# Side chains at the interface of a nanobody and a YCII-related protein

The binder covers a surface with two parts: a helical face, where small side chains lie among charged ones, and a neighbouring β-strand whose backbone is open to hydrogen bonding. This surface belongs to a YCII-related domain-containing protein from Sphingomonadales, and the binder is a nanobody of 126 residues. The structures and binding effects described here are plausible, but all are predictions and none is a measurement.

Target sequence: MLIISLTYVAPVEGVDALLDEHVRWLKRGHEAGHFIAWGRKVPRTGGVIFAHGDRAAVEALASTDPFVANGVAEVEVIEFVPTFAAEGLERLTQ

Starting binder: EVQLVESGGGLVQPGGSLRLSCAASGRTSNTVGMAWYRQAPGKGRELVAGITVNGIINYADSVKGRFTISRDNAKNTLYLQMNSLRPEDTAVYYCAASVAVPLDSGSRRRITFGYWGQGTLVTVSS

Predicted complex (target, then binder):
């Protein structure tokens, strides 16, 4: 399992200009079976995506995010092994 | 270090085709993907197409069905086949490579487009 952490490095107006493209990218990643869940950081400084796949593949996919590709966010990737998932979330351990 | 050299740009009529090439050299072991970007006059740089090290491909909506990205791993060369070209495709096209840079003992990696070519001009005009 991987965590994709996005951190904005541009004003929110520049991020908002790319938001529709970013959401389409998220949906494509979900439809491809990689992105499981995502949300916005609090306060609004970036976003977090939970992903399945090989580390190199997910890192490569992260580089194609419109936010990253257009230089309005930095991205970091963390790999972890899920050792527990609550009832109804068993897919996180698969 | 990675060096990227684009070629294949030129002047073409609307509806025509061009094939761009990007030769990569140097150390590529931490590369996680390659991509084509373009920058039209007065506009920001935008992603056109990307391909990951495991062959996952993504296209900008404006080029889907007309452009095809491909890679020859043996030659370390990235290609962009551009068909049905339109005047709005006029831009400088850049090759870029993304890399994974460790931030600590390897548990966290930053993904960045750390390497860029000099660009090749594509002009689509009557």

Residues are numbered sequentially along each chain, without an antibody numbering scheme. The binder's CDR3 loop runs along the target strand from V75 to I78 and also reaches the helical residues R55, E59 and S63. CDR1 and CDR2 meet the same helix around A60.

Each trial makes one swap in the template, the best design so far. A variant becomes the new template only if it ranks higher.

## CDR3 and CDR2 beside the helix

Trial 1 swaps A to R at position 100, in CDR3. With arginine in place, the binder is predicted to fall far short of the template. A100 only grazes the target's E59, so a positive charge might seem a good partner, yet the variant has no reliable modelled pose. There may be too little room for so long a side chain.

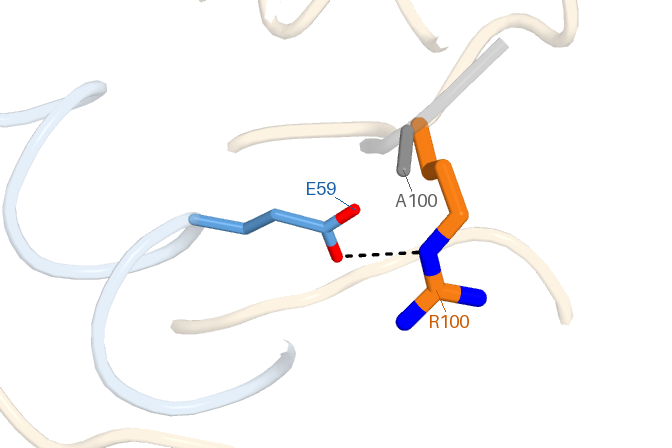
A to R at position 100, with the old side chain in gray, the new one in orange and the target's E59 in blue. Each close-up shows one of several predicted models, with close polar atoms joined by dashes; the discussion ignores those that don't recur across predictions.

Trial 2 swaps T to V at position 52, in CDR2. If this swap is made, binding is likely to be poorer. T52 rests against the target's A60, and valine, similar in shape but without the hydroxyl, touches both A57 and A60. Elsewhere, binder F113 gains contact with target A69, while binder I56 and N58 lose their contacts with target H34 and R28. The hydroxyl may help to position CDR2.

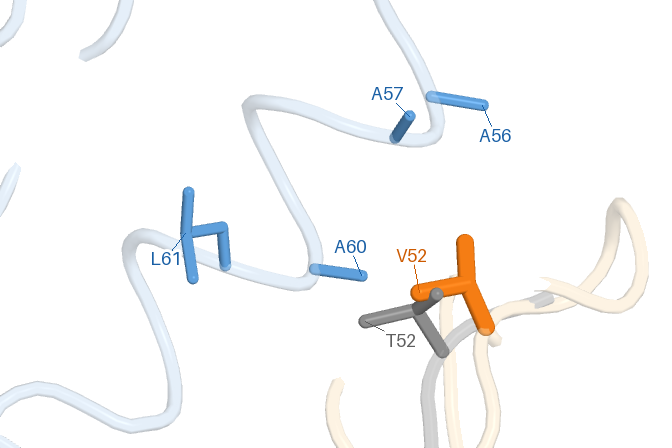
T to V at position 52, beside the target's A56, A57, A60 and L61.

Trial 3 swaps G to A at position 106, in CDR3. Assessed against the target, the variant is predicted to bind far less strongly than the template. The backbone of G106 forms a hydrogen bond with the target's R55, whereas the alanine variant cannot be placed with confidence. Glycine allows backbone angles that other residues resist, and the loop probably needs that freedom here.

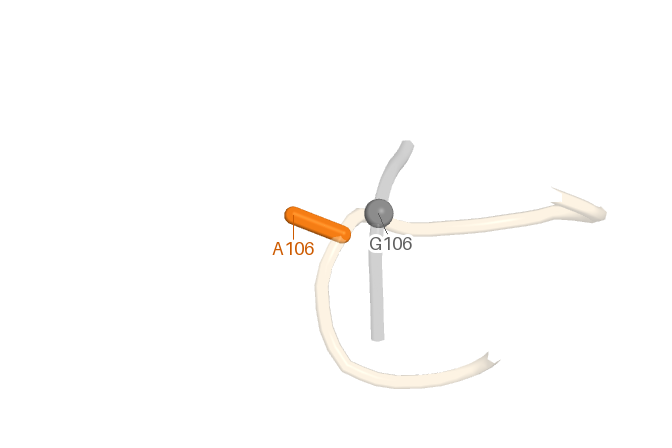
G to A at position 106, with no target residue near enough to be drawn.

## CDR3 along the strand

Trial 4 swaps R to S at position 109. In the prediction, this variant looks like a better binder than the template. R109 forms a salt bridge with the target's E59, but it also lies against the target's R55, bringing two positive charges together. Serine hydrogen-bonds to E59 and keeps the backbone pairing with target V77, so relief of repulsion is a reasonable explanation. Binder Y37 also gains a hydrogen bond to the backbone of target A69, although binder I56, L103 and S107 lose contacts. S109 is carried forward.

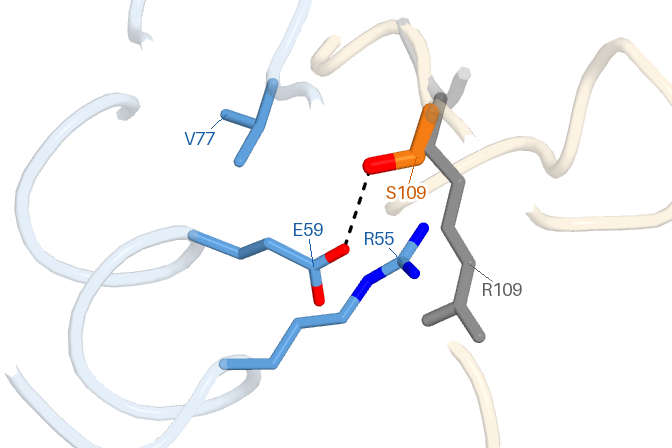
R to S at position 109, among the target's R55, E59 and V77.

Trial 5 swaps R to T at position 108. Predicted affinity holds, and the template stays as it is. R108 makes a salt bridge with the target's E76 and leans on I78. Threonine touches both without supplying a charge, and binder S109 gains a hydrogen bond to target R55. This particular salt bridge appears to be replaceable.

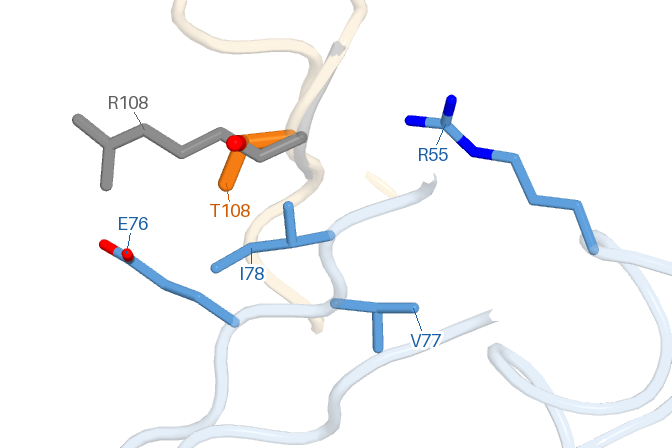
R to T at position 108, with the target's R55, E76, V77 and I78.

Trial 6 swaps R to N at position 110. With asparagine in place, the binder is expected to underperform the template by a wide margin. R110 also forms a salt bridge with the target's E76, and its shorter, neutral replacement leaves no dependable pose. The reach or charge of arginine may matter more here than at position 108, even though the two share a partner.

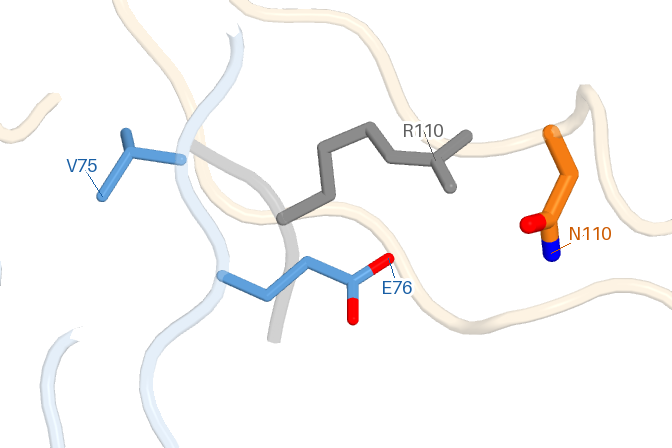
R to N at position 110, laid onto the template's pose beside the target's V75 and E76.

## Around the target's E59 and A60

Trial 7 swaps T to N at position 52. If asparagine goes in, binding is likely to be much poorer. Where threonine sits against the target's A60, asparagine only brushes A57 and A60. Binder Y37 loses its hydrogen bond to target A69, while binder R45 gains a backbone hydrogen bond with target N70. Polarity alone seems a poor substitute for threonine's compact, branched shape.

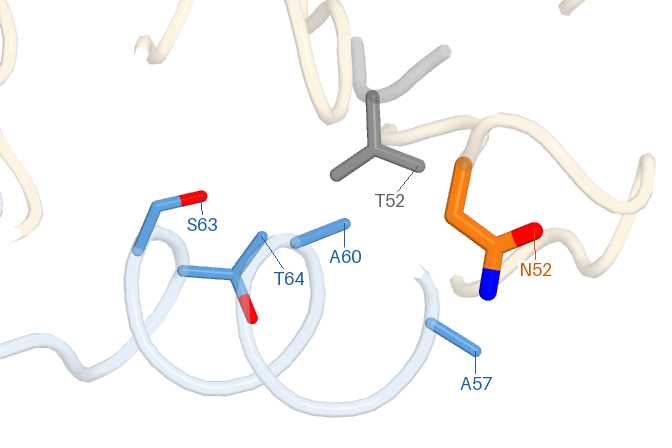
T to N at position 52, facing the target's A57, A60, S63 and T64.

Trial 8 swaps S to L at position 109. The variant's computed binding is far weaker than the template's. Serine bonds to the target's E59 through its side chain and to V77 through its backbone, but no convincing complex emerges with leucine. A hydrophobic group is probably ill suited to a site bordered by the target's charged R55 and E59.

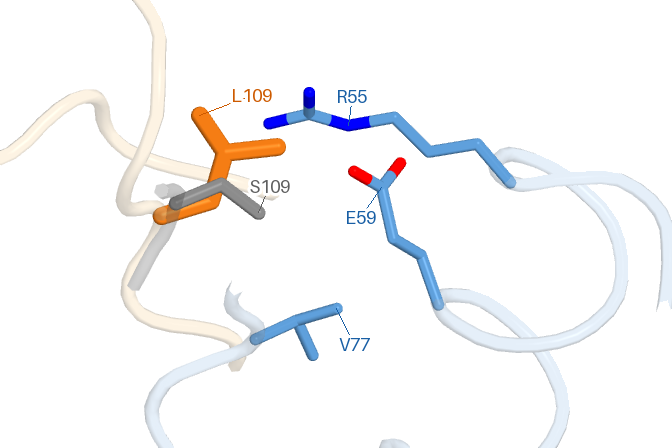
S to L at position 109, near the target's R55, E59 and V77.

Trial 9 swaps S to Y at position 109. As modelled, this variant looks like a much worse binder than the template. Its pose is uncertain too. Tyrosine has a hydroxyl, but carries it at the end of a rigid ring, where it presumably cannot reproduce serine's bond to the target's E59. Arginine, though large, is flexible and can engage E59, which may explain why it is better tolerated.

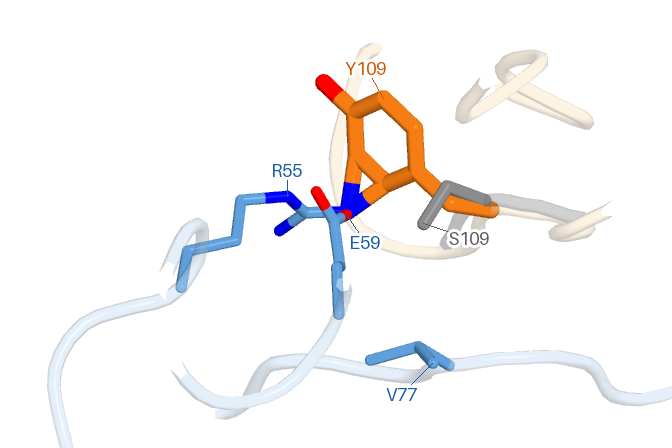
S to Y at position 109, near the target's R55, E59 and V77.

Trial 10 swaps V to I at position 32, in CDR1. After the swap, predicted affinity is about the same. Both side chains lie against the target's E59 and A60, so the extra carbon finds no new partner. An added contact between binder N58 and target T64 brings no evident benefit, and the template keeps V32.

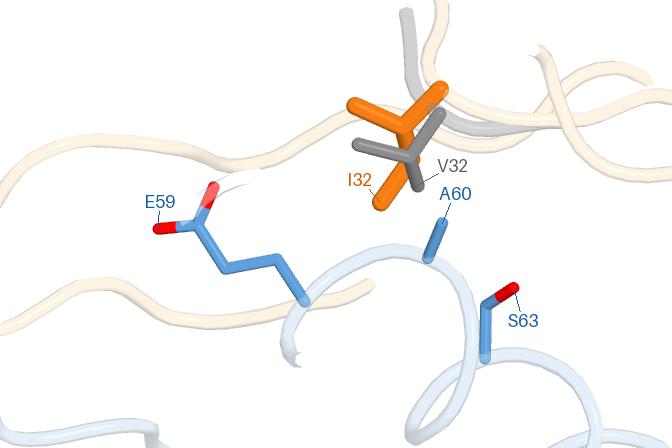
V to I at position 32, beside the target's E59, A60 and S63.

## CDR3 across helix and strand

Trial 11 swaps I to Q at position 111. With glutamine in place, the binder is predicted to do far worse than the template. I111 spans both parts of the target site, touching E59 and S63 on the helix and V75 and V77 on the strand, while its backbone pairs with V75. The glutamine variant has no trustworthy pose. A polar amide is probably a poor fit against the two valines.

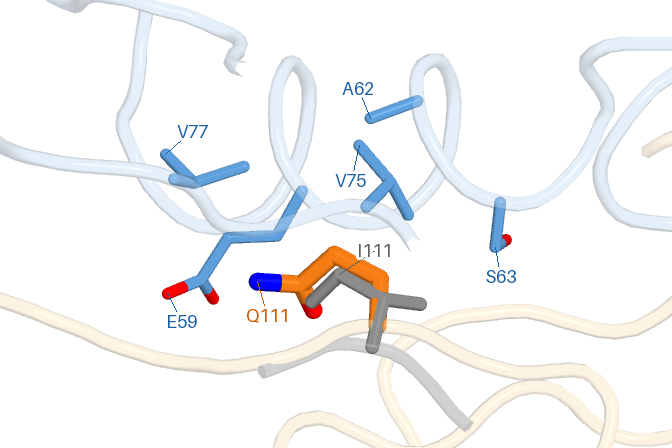
I to Q at position 111, among the target's E59, A62, S63, V75 and V77.

Trial 12 swaps F to S at position 113. If this swap is made, binding is likely to be comparable. In the current template, F113 only skims the target's S63 and A69. Serine makes similarly light contact with these and with V68, while binder R110 settles against target E76. The ring seems to contribute little here, but without an improvement the template keeps it.

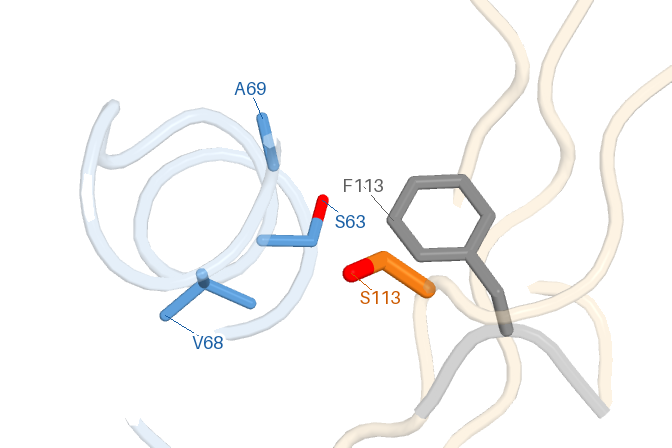
F to S at position 113, with the target's S63, V68 and A69.

Trial 13 swaps I to M at position 111. This variant is computed to bind the target much less strongly than the template does. Isoleucine's contacts with helix and strand give way to an uncertain placement. Since methionine is also hydrophobic, the result suggests that shape matters: like glutamine, it is flexible and lacks a branch next to the backbone.

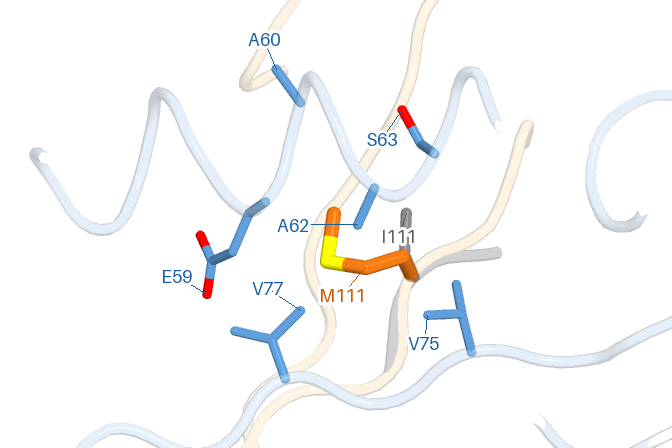
I to M at position 111, among the target's E59, A60, A62, S63, V75 and V77.

Trial 14 swaps R to S at position 108. In the prediction, the variant looks neither better nor worse than the template. Serine keeps contact with the target's E76 and I78, hydrogen-bonds to E76 and adds a backbone hydrogen bond with R55. Binder L103 regains contact with E76, while binder R110 loses its salt bridge. The new contacts may offset the missing charge pairs, which also cautions against explaining trial 6 by a salt bridge alone. R108 stays.

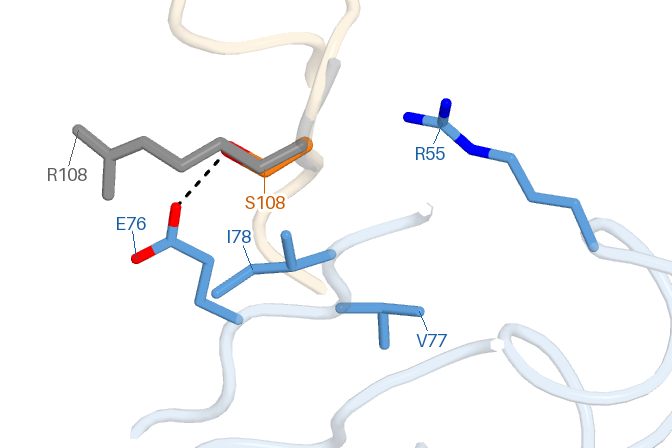
R to S at position 108, with the target's R55, E76, V77 and I78.

## The helical face from A57 to A69

Trial 15 swaps T to E at position 52. As a result, predicted affinity drops sharply. Threonine fits against the target's A60, whereas the glutamate variant finds no well-defined position. A longer, charged side chain probably suits this alanine patch badly. Of the replacements for T52, valine is closest in shape and costs least.

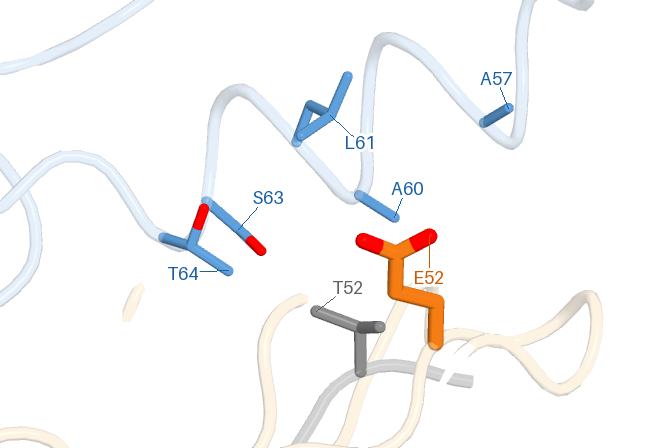
T to E at position 52, facing the target's A57, A60, L61, S63 and T64.

Trial 16 swaps G to R at position 33, in CDR1. With arginine in place, the binder is predicted to outperform the template. Glycine makes no lasting contact, while arginine reaches the target's S63. Binder R110 and F113 gain packing against target E76 and V68 respectively, although binder V32 and Y37 lose theirs on the helical face. No salt bridge appears for R33, so the benefit may come from its reach. R33 is carried forward alongside S109.

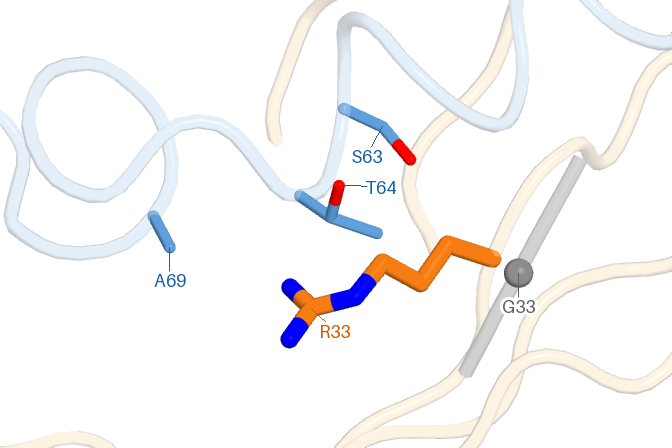
G to R at position 33, beside the target's S63, T64 and A69.

Trial 17 swaps R to T at position 33. If threonine goes in, binding is likely to be far poorer. A hydrogen bond to the target's S63 replaces arginine's packing there. Binder V32 and I111 pick up contacts with target A60 and V77, but binder F113 comes away from V68 and A69. A short polar side chain apparently cannot stand in for a long one lying across the helix.

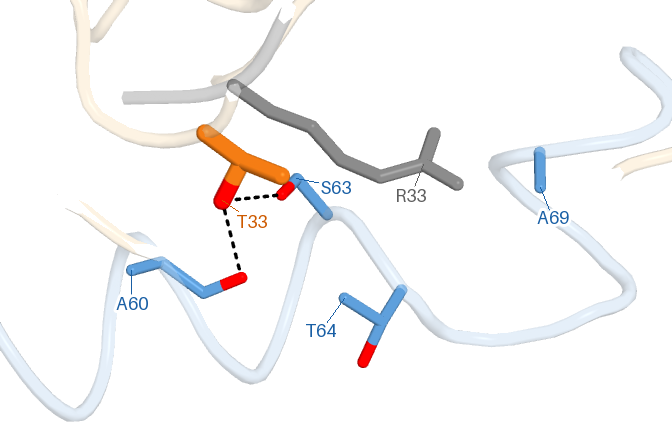
R to T at position 33, beside the target's A60, S63, T64 and A69.

Trial 18 swaps I to V at position 111. The variant is expected to bind less strongly than the template. Valine keeps the contacts with the target's E59, S63 and V75, including the backbone pairing. Binder F113 loses target V68, while binder A100 and R108 gain contacts with target E59 and R55. These changes do not clearly explain the decline. Valine may preserve the pose through its branching while filling the space less fully.

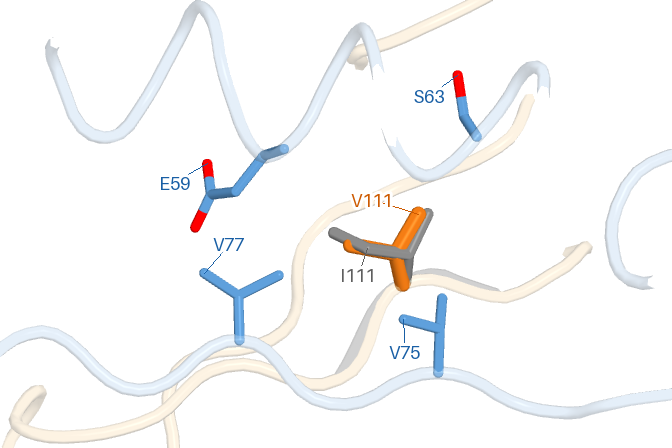
I to V at position 111, among the target's E59, S63, V75 and V77.

Trial 19 swaps F to I at position 113. As a result, predicted affinity increases. In this template phenylalanine rests on the target's V68 and A69, whereas isoleucine only grazes A69, so the contacts do not account for the gain. I113 is carried forward.

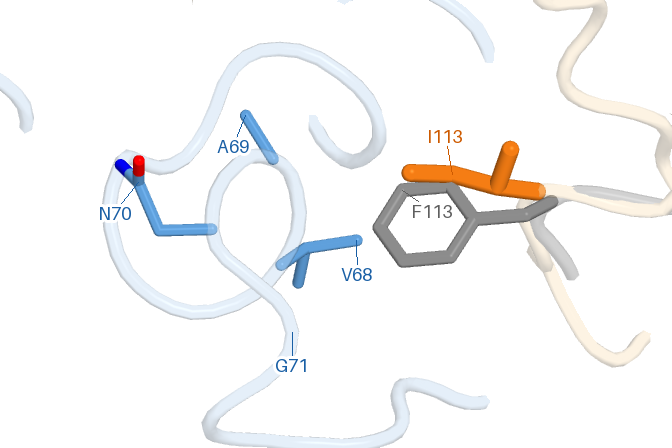
F to I at position 113, near the target's V68, A69, N70 and G71.

## The interface as a whole

The best design is the variant from trial 19, which combines G to R at position 33, R to S at position 109 and F to I at position 113. It is predicted to bind far better than the starting binder, and its interface is modelled with confidence.

Final binder: EVQLVESGGGLVQPGGSLRLSCAASGRTSNTVRMAWYRQAPGKGRELVAGITVNGIINYADSVKGRFTISRDNAKNTLYLQMNSLRPEDTAVYYCAASVAVPLDSGSRSRITIGYWGQGTLVTVSS

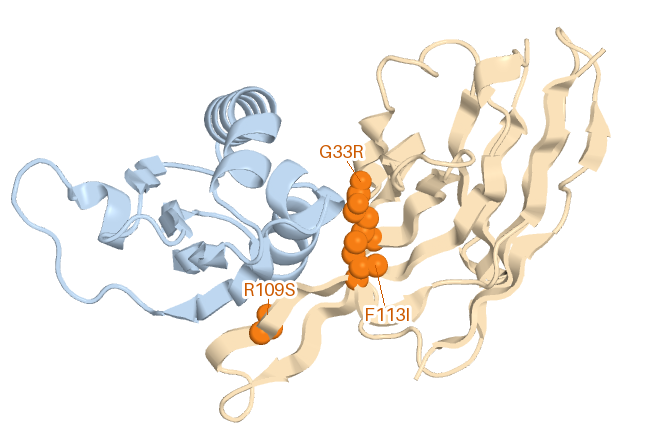
The final complex, with the target in pale blue, the binder in pale orange and the side chains that differ from the start as orange spheres.

The predictions favor a CDR3 that pairs its backbone with the target strand, through binder S107, S109 and I111 opposite target E79, V77 and V75. Position 111 does best with isoleucine, a branched hydrophobic residue bridging strand and helix. Position 109 does best with a small hydrogen-bonding side chain that engages target E59 without setting a positive charge beside R55. Glycine at 106 and arginine at 110 are worth keeping, while position 108 accepts arginine, threonine or serine.

On the helical face, the predictions favor a compact threonine at binder position 52, against target A60, and a long arginine at 33, across target S63 and T64. Position 32 takes valine or isoleucine, and position 113 prefers isoleucine to phenylalanine. The swaps to avoid are those that put arginine at 100, a longer polar side chain at 52, threonine at 33, a bulky hydrophobic or aromatic group at 109, or a flexible or smaller side chain at 111.